Researcher: The target is a response regulatory domain-containing protein from Bacteroidota: MKEIKILIVENEVGYIETAFEYMNDLYYDNRLDFKIIAKSQDLPSNQNLENYDIIFLDISLAKSSELDGIGILRKINSDNILIKKLVILTGNHNIQEKLKENGLGVYPIVTKPIDFNDLLKVIG

The starting minibinder is: QAFRKAKRVMRTIARAAKRIGIDPQEIFDWEVRNPPKEDPDIDAVIEELKEFLEENGMFELARYLESL

Predicted complex (target, then binder):
Amino acid sequence: MKEIKILIVENEVGYIETAFEYMNDLYYDNRLDFKIIAKSQDLPSNQNLENYDIIFLDISLAKSSELDGIGILRKINSDNILIKKLVILTGNHNIQEKLKENGLGVYPIVTKPIDFNDLLKVIG
Amino acid sequence: QAFRKAKRVMRTIARAAKRIGIDPQEIFDWEVRNPPKEDPDIDAVIEELKEFLEENGMFELARYLESL
Repeated sequence: MKEIKILIVENEVGYIETAFEYMNDLYYDNRLDFKIIAKSQDLPSNQNLENYDIIFLDISLAKSSELDGIGILRKINSDNILIKKLVILTGNHNIQEKLKENGLGVYPIVTKPIDFNDLLKVIG
Repeated sequence: QAFRKAKRVMRTIARAAKRIGIDPQEIFDWEVRNPPKEDPDIDAVIEELKEFLEENGMFELARYLESL
């Protein structure tokens, strides 16, 4: 059975871990191989980023993170990192407009509080 | 040990909910509001979950929880 390799960049570690544990158990027969990091300093190498099937990125990271989610997106673009799929996590309804104002692309969005159906849609 | 068991009990109830057509999101939302401590009292967690299920009319799930 092929695993789905997921990176989650999110400062609310317990919350997001619980959500993905439920998803794994209820819908994916434990095929999700997910890793959670809370800060931009903990990002894996550019080469390792390209190995994930999906990256979930919360725009609003803790102040202790050197980059916020916009900064991480800019780094991905400037380093020409080829991400298979990037999904924005947000509590902010205006995030697509903010991304456009920063010269960034359009991405799938999952809004908080997390709904399992939204995760199912983006993971597949 | 007790932390893992508490989380497994909640996911077991969520699986049962899904099986009988109750939205398992309800169990996840409750766990988010009531996260288990690092060394939880498993009997207290079970009683609190049972009370939640009964207050919300999920009586089959509450009875199933008691059977575990």

Modeller: None of these binders has been made or assayed; their structures and binding effects are all predictions.

Researcher: The first variant is Arg11Asn, in the binder's first helix. Arg11 lies against the target's Tyr22 and forms salt bridges with its Glu21 and Asp25. What happens?

Modeller: The substitution is predicted to weaken binding greatly. Asn11 only grazes Tyr22 and Asp25. Short and neutral, it probably cannot replace arginine's reach or its pairing with the acids.

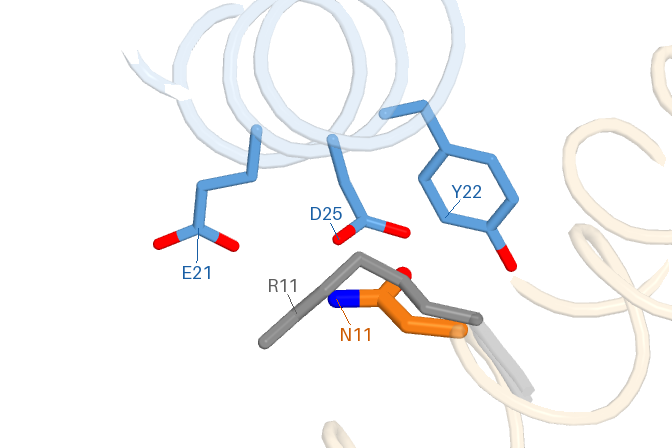
Arg11Asn beside the target's Glu21, Tyr22 and Asp25, with the old side chain gray, the new one orange and target residues blue. The close-ups each come from a single predicted structure, whose polar contacts are dashed; the description keeps to bonds found in a majority of the models.

Researcher: What about Phe28Leu with Val32Lys, in the second helix? Phe28 nestles among the target's Thr18, Ala19, Tyr22 and Phe116, while Val32 touches its Tyr15.

Modeller: This variant underperforms badly in silico. Lys32 still meets Tyr15, but Leu28 misses Thr18, and the binder's Ala14 and Arg15 lose packing on the target's Leu26 and Asp25, respectively. The fit may be looser, though the pair leaves each substitution's share unclear.

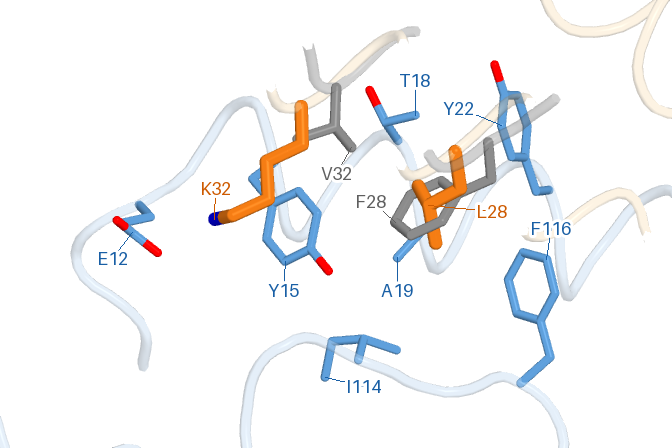
Phe28Leu and Val32Lys near the target's Tyr15, Thr18, Ala19, Tyr22 and Phe116.

Researcher: And Glu54Arg? Glu54, in the third helix, has no lasting contact with the target.

Modeller: The predicted effect is about neutral, so the parent stays. Arg54 makes no stable contact either, which may be why the charge reversal is tolerated.

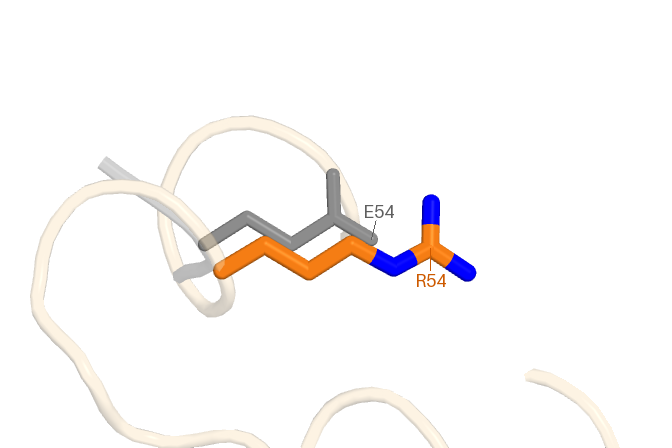
Glu54Arg, with no target residue close enough to draw.

Researcher: Suppose Arg11Pro comes with Ala14Val. Arg11 pairs with the target's Glu21 and Asp25, and Ala14, a helical turn along, rests on its Tyr22 and Leu26.

Modeller: Together they are expected to hurt severely. Val14 keeps alanine's partners, but Pro11 touches only Tyr22. The binder's Lys7 also lets go of the target's Thr18 and Glu21, and its Arg15 leaves Leu26. Proline removes the charge and may distort the helix; valine's own effect is unresolved.

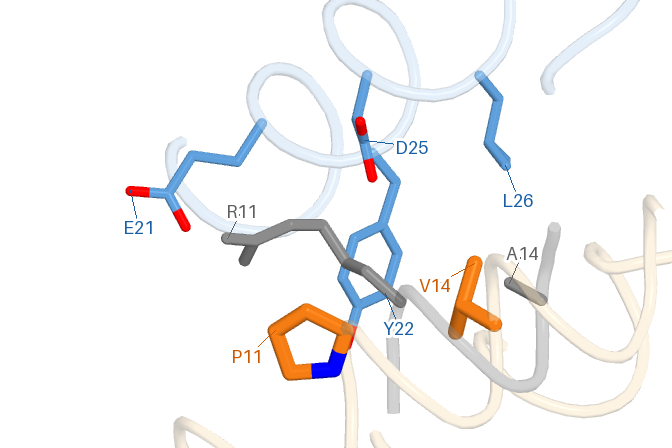
Arg11Pro and Ala14Val facing the target's Glu21, Tyr22, Asp25 and Leu26.

Researcher: How do Lys7Arg and Lys18Asn fare? In the first helix, Lys7 hydrogen-bonds to the target's Thr18 and pairs with its Glu21, while Lys18 lies across its Leu26 and Tyr27.

Modeller: The predicted effect is negative. Arg7 retains the salt bridge without the hydrogen bond, Asn18 hardly reaches either partner, and the binder's Ala14 comes off Leu26. Lysine's long hydrocarbon stem plausibly covers those target side chains better than asparagine can, but either substitution could be responsible.

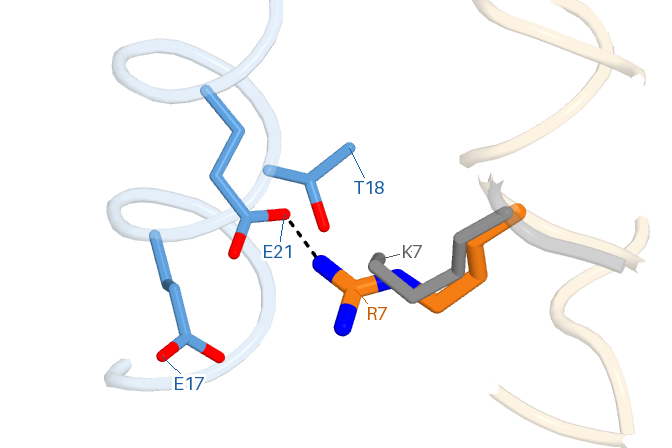
Lys7Arg near the target's Glu17, Thr18 and Glu21.

Researcher: Consider Phe28Tyr with Glu31Leu. Phe28 occupies the patch around the target's Ala19 and Phe116. Glu31, on the same helix, touches the target's Thr18 and hydrogen-bonds to its Tyr22.

Modeller: Binding is predicted to weaken sharply, and no reliable bound arrangement emerges. Burying a hydroxyl at position 28 could be costly, as could losing the hydrogen-bond acceptor at 31, but both explanations are conjecture.

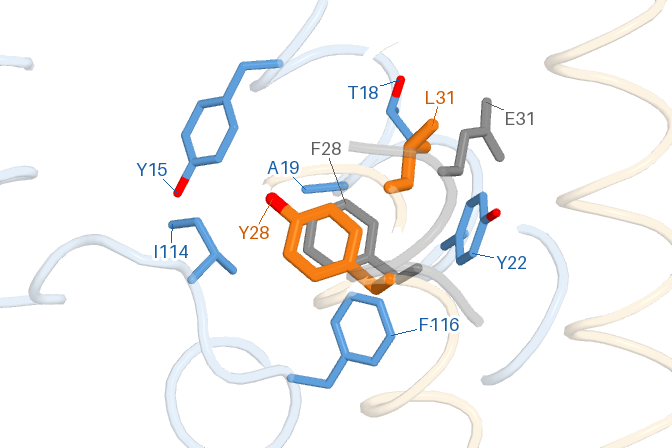
Phe28Tyr and Glu31Leu near the target's Thr18, Ala19, Tyr22 and Phe116.

Researcher: What of Ala14Glu with Phe28His? Both original residues touch the target's Tyr22, with Ala14 also on its Leu26 and Phe28 on its Phe116.

Modeller: In silico, this falls far below the parent. The binder's placement is too uncertain to assign contacts. Both substitutions bring polar groups to a largely hydrophobic surface, where shedding water would probably go unrewarded.

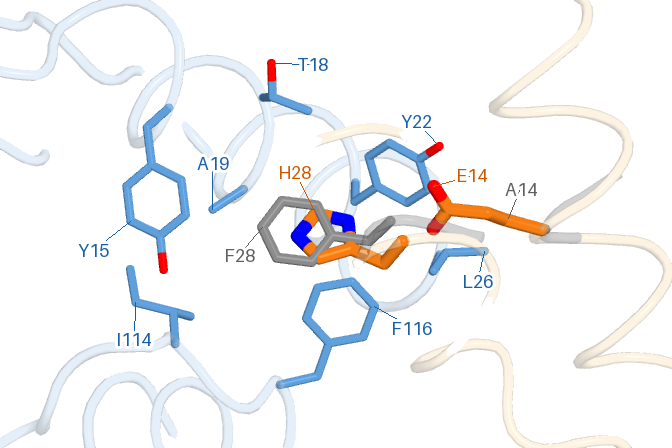
Ala14Glu and Phe28His laid onto the parent's pose, near the target's Ala19, Tyr22, Leu26 and Phe116.

Researcher: Then take Ala14Leu with Phe28Leu, at those same positions against the target's Tyr22, Leu26 and Phe116.

Modeller: The predicted effect is strongly negative, again without a trustworthy pose. Hydrophobic character alone seems insufficient: leucine may crowd the space alanine occupies while underfilling the space of the phenyl ring.

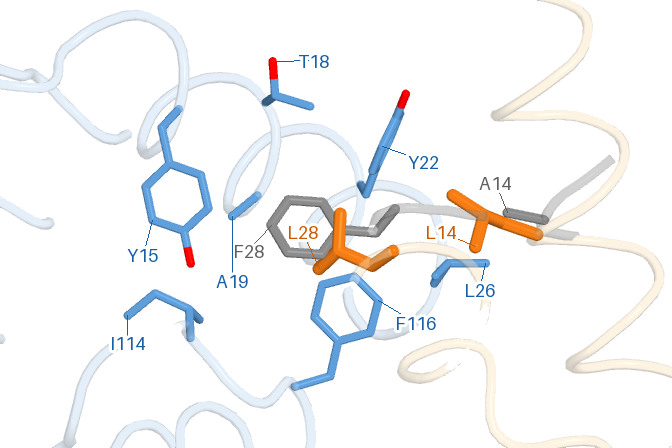
Ala14Leu and Phe28Leu near the target's Ala19, Tyr22, Leu26 and Phe116.

Researcher: What does Phe28Leu do alone, replacing the ring that meets the target's Thr18, Ala19, Tyr22 and Phe116?

Modeller: Even alone, it is expected to hurt a great deal. Leu28 reaches the same partners, but the binder's Lys7 loses its hydrogen bond to Thr18, and its Arg15 no longer packs against the target's Asp25. A broad, flat ring probably seats the binder better. This substitution could therefore account for much of the loss in both pairs containing it.

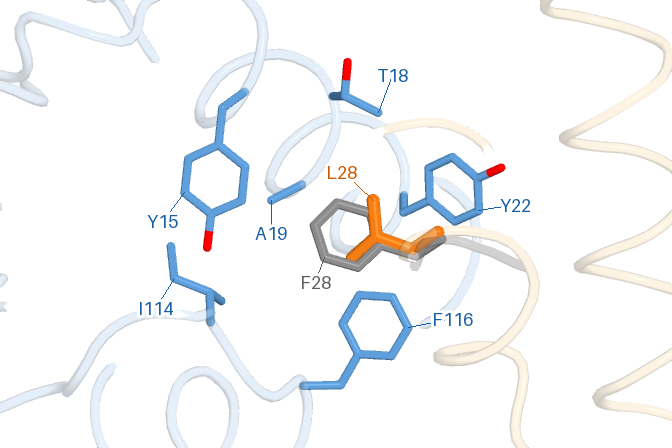
Phe28Leu among the target's Thr18, Ala19, Tyr22 and Phe116.

Researcher: Next door is Ile27Leu. Ile27 only brushes the target's Tyr22.

Modeller: That variant underperforms the parent in silico. Leu27 brushes Tyr22 too, while the binder's Arg11 loses its salt bridge to the target's Asp25. The different branching may shift how the binder's helices sit together.

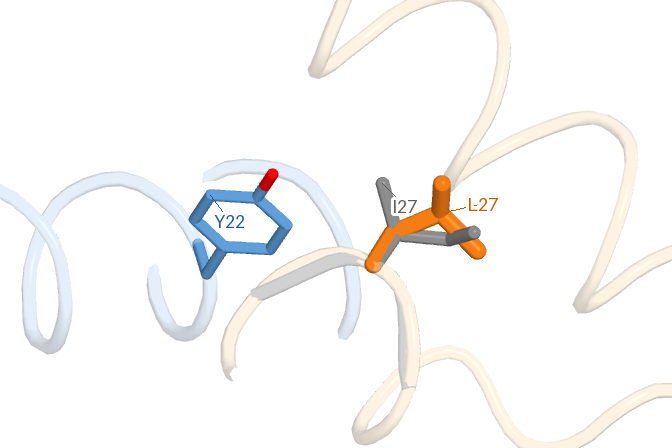
Ile27Leu beside the target's Tyr22.

Researcher: How about Glu31Tyr, replacing the residue that touches the target's Thr18 and hydrogen-bonds to its Tyr22?

Modeller: It is predicted to weaken binding substantially. Tyr31 still rests on Thr18, but the bond to Tyr22 disappears, as does the one from the binder's Lys7 to Thr18. A bulky ring seems a poor stand-in for a carboxylate here.

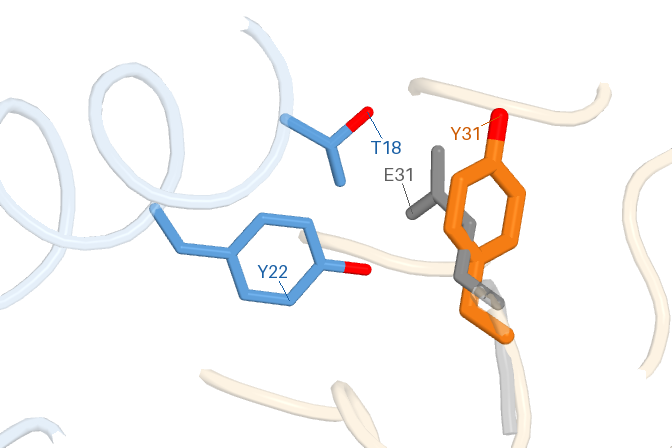
Glu31Tyr beside the target's Thr18 and Tyr22.

Researcher: Now Met10Phe with Phe52Trp. Met10, in the first helix, just skims the target's Tyr22, and Phe52, in the third, makes no persistent target contact.

Modeller: This pair outperforms the parent in silico, and both substitutions carry forward. Phe10 still only skims Tyr22 and Trp52 stays off the target, but the binder's Arg4 gains a salt bridge to the target's Glu21. The larger rings might firm up the binder's own packing, although neither can be credited individually.

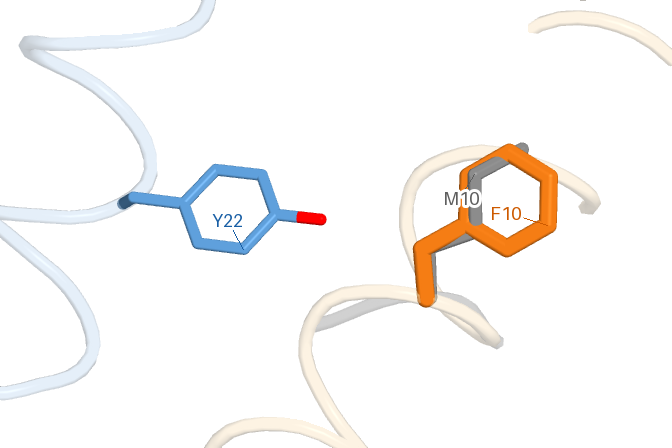
Met10Phe beside the target's Tyr22.

Researcher: On that new parent, what about Arg4Tyr with Glu31Gln? Arg4, in the first helix, pairs with the target's Glu21, and Glu31 engages its Thr18 and Tyr22.

Modeller: The combination is expected to hurt. Tyr4 finds no regular partner. Gln31 hydrogen-bonds to Tyr22 and packs against it, but leaves Thr18. The binder's Lys7 trades Thr18 for a salt bridge with the target's Glu17, and its Ile27 loses the packing it has on Tyr22 in this parent. Either lost charge might contribute.

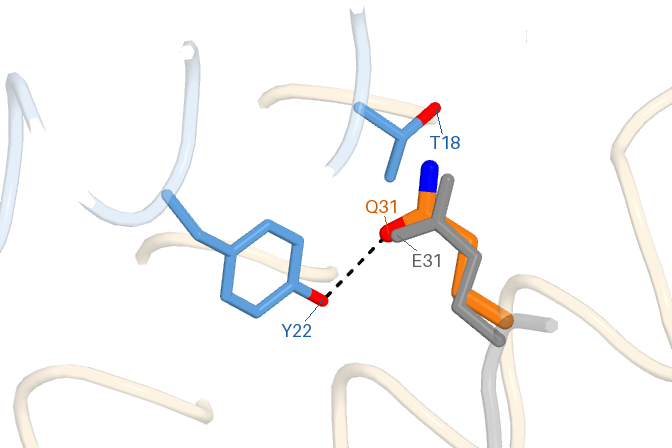
Glu31Gln beside the target's Thr18 and Tyr22.

Researcher: And Glu31Gln alone, changing only that partner of the target's Thr18 and Tyr22?

Modeller: Its predicted effect is also negative. The same rearrangement appears, and the binder's Arg4 loses the target's Glu21 even though it remains arginine. Since Gln31 keeps the hydrogen bond to Tyr22, that bond is apparently not enough. Glutamate's charge may help hold the binder's Lys7 near Thr18.

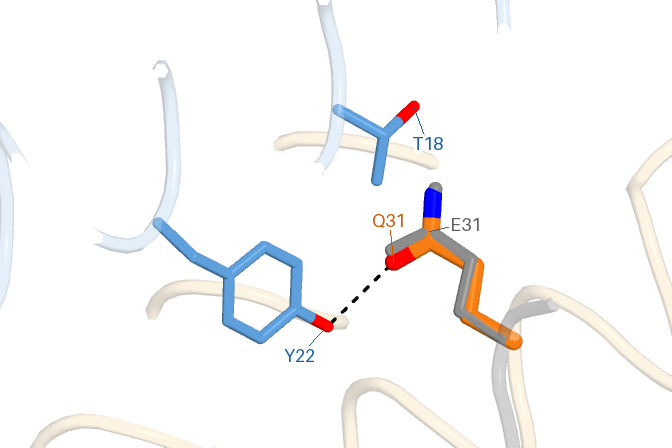
Glu31Gln as a single substitution, near the target's Thr18 and Tyr22.

Researcher: What if Glu31Arg puts a positive charge where glutamate meets the target's Thr18 and Tyr22?

Modeller: Binding is predicted to weaken far more than with glutamine. Arg31 makes only glancing contact with either residue. The binder's Lys7 loses Thr18, and at the target's Glu21, Arg4 loses its salt bridge and Arg11 its packing. Repulsion among these positive binder side chains is a possible cause.

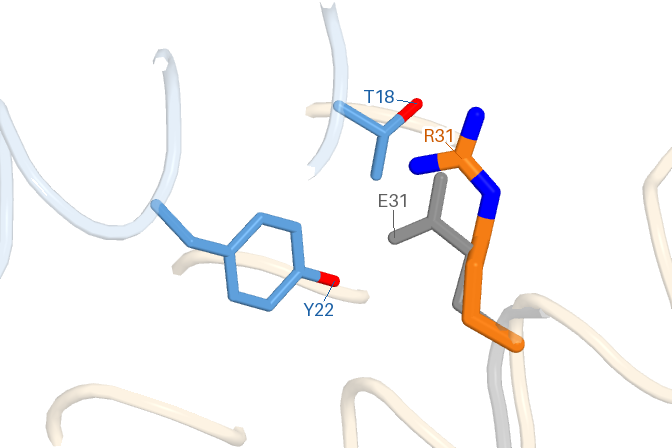
Glu31Arg beside the target's Thr18 and Tyr22.

Researcher: Take Pro24Ser with Glu31Tyr. Pro24, early in the second helix, sits on the target's Leu26, and Glu31 contacts its Thr18 and Tyr22.

Modeller: The variant underperforms heavily in silico, with no dependable docking position. Glu31Tyr is already very costly by itself in the earlier parent, so this says little about serine, though it would give up proline's rigidity and nonpolar ring.

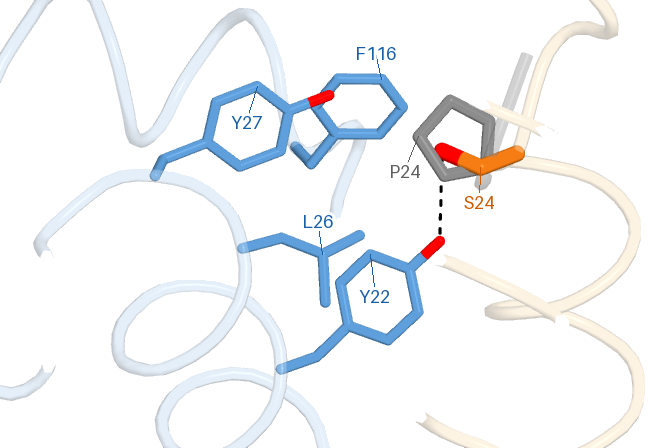
Pro24Ser near the target's Tyr22, Leu26, Tyr27 and Phe116.

Researcher: What about Arg63Glu? Arg63 is in the fourth helix and has no sustained contact with the target.

Modeller: It is predicted to strengthen binding, and the variant becomes the parent. Glu63 does not engage the target either, so the contacts offer no explanation.

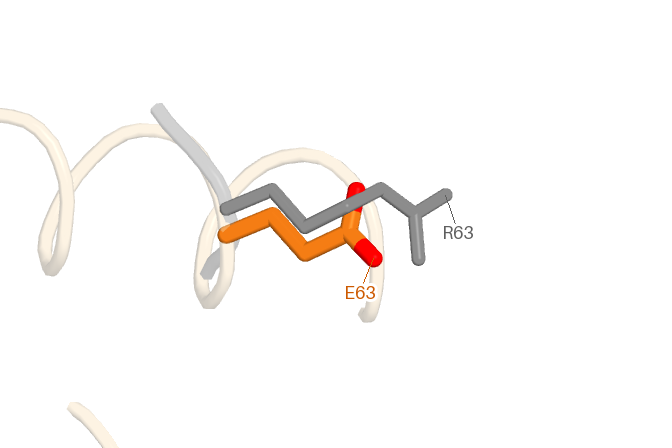
Arg63Glu, with no target residue near enough to show.

Researcher: Which design is best overall?

Modeller: The one carrying Met10Phe, Phe52Trp and Arg63Glu, which far outperforms the start in silico and has a confidently predicted interface: QAFRKAKRVFRTIARAAKRIGIDPQEIFDWEVRNPPKEDPDIDAVIEELKEWLEENGMFELAEYLESL

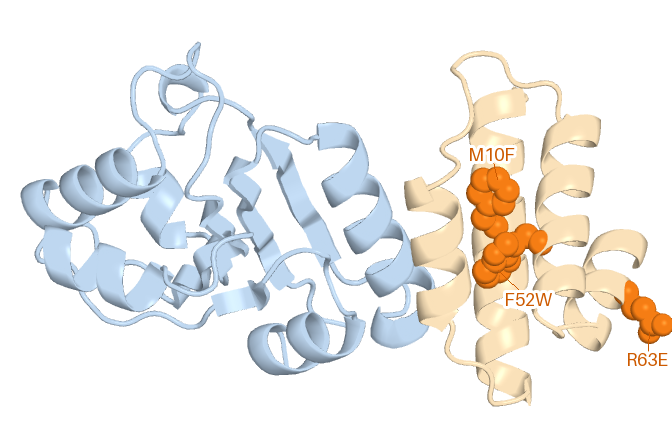
The final complex, with the target pale blue, the binder pale orange and side chains that differ from the start as orange spheres.

Researcher: So what does this target want from a binder?

Modeller: The predictions favor two helices gathered around the target's Tyr22. The binder needs phenylalanine at 28 against the target's Thr18, Ala19, Tyr22 and Phe116, a long positive arginine at 11 for Glu21 and Asp25, and glutamate at 31 for Thr18 and Tyr22. Isoleucine is preferred to leucine at 27. Alanine at 14 and lysines at 7 and 18 look worth keeping, though they change only in pairs.

Around these, the modelled binder's Arg15 pairs with the target's Asp25, Pro24 covers Leu26, Val32 meets Tyr15, and Gln25 hydrogen-bonds to the backbone of Ile114 and Phe116. Their individual importance is unknown.

The predictions argue against shortening Arg11, replacing the Phe28 ring, or neutralizing or reversing the charge of Glu31. They favor preserving that binding face and looking for gains at its margin or away from it, as with Phe10 and Trp52 together, and Glu63.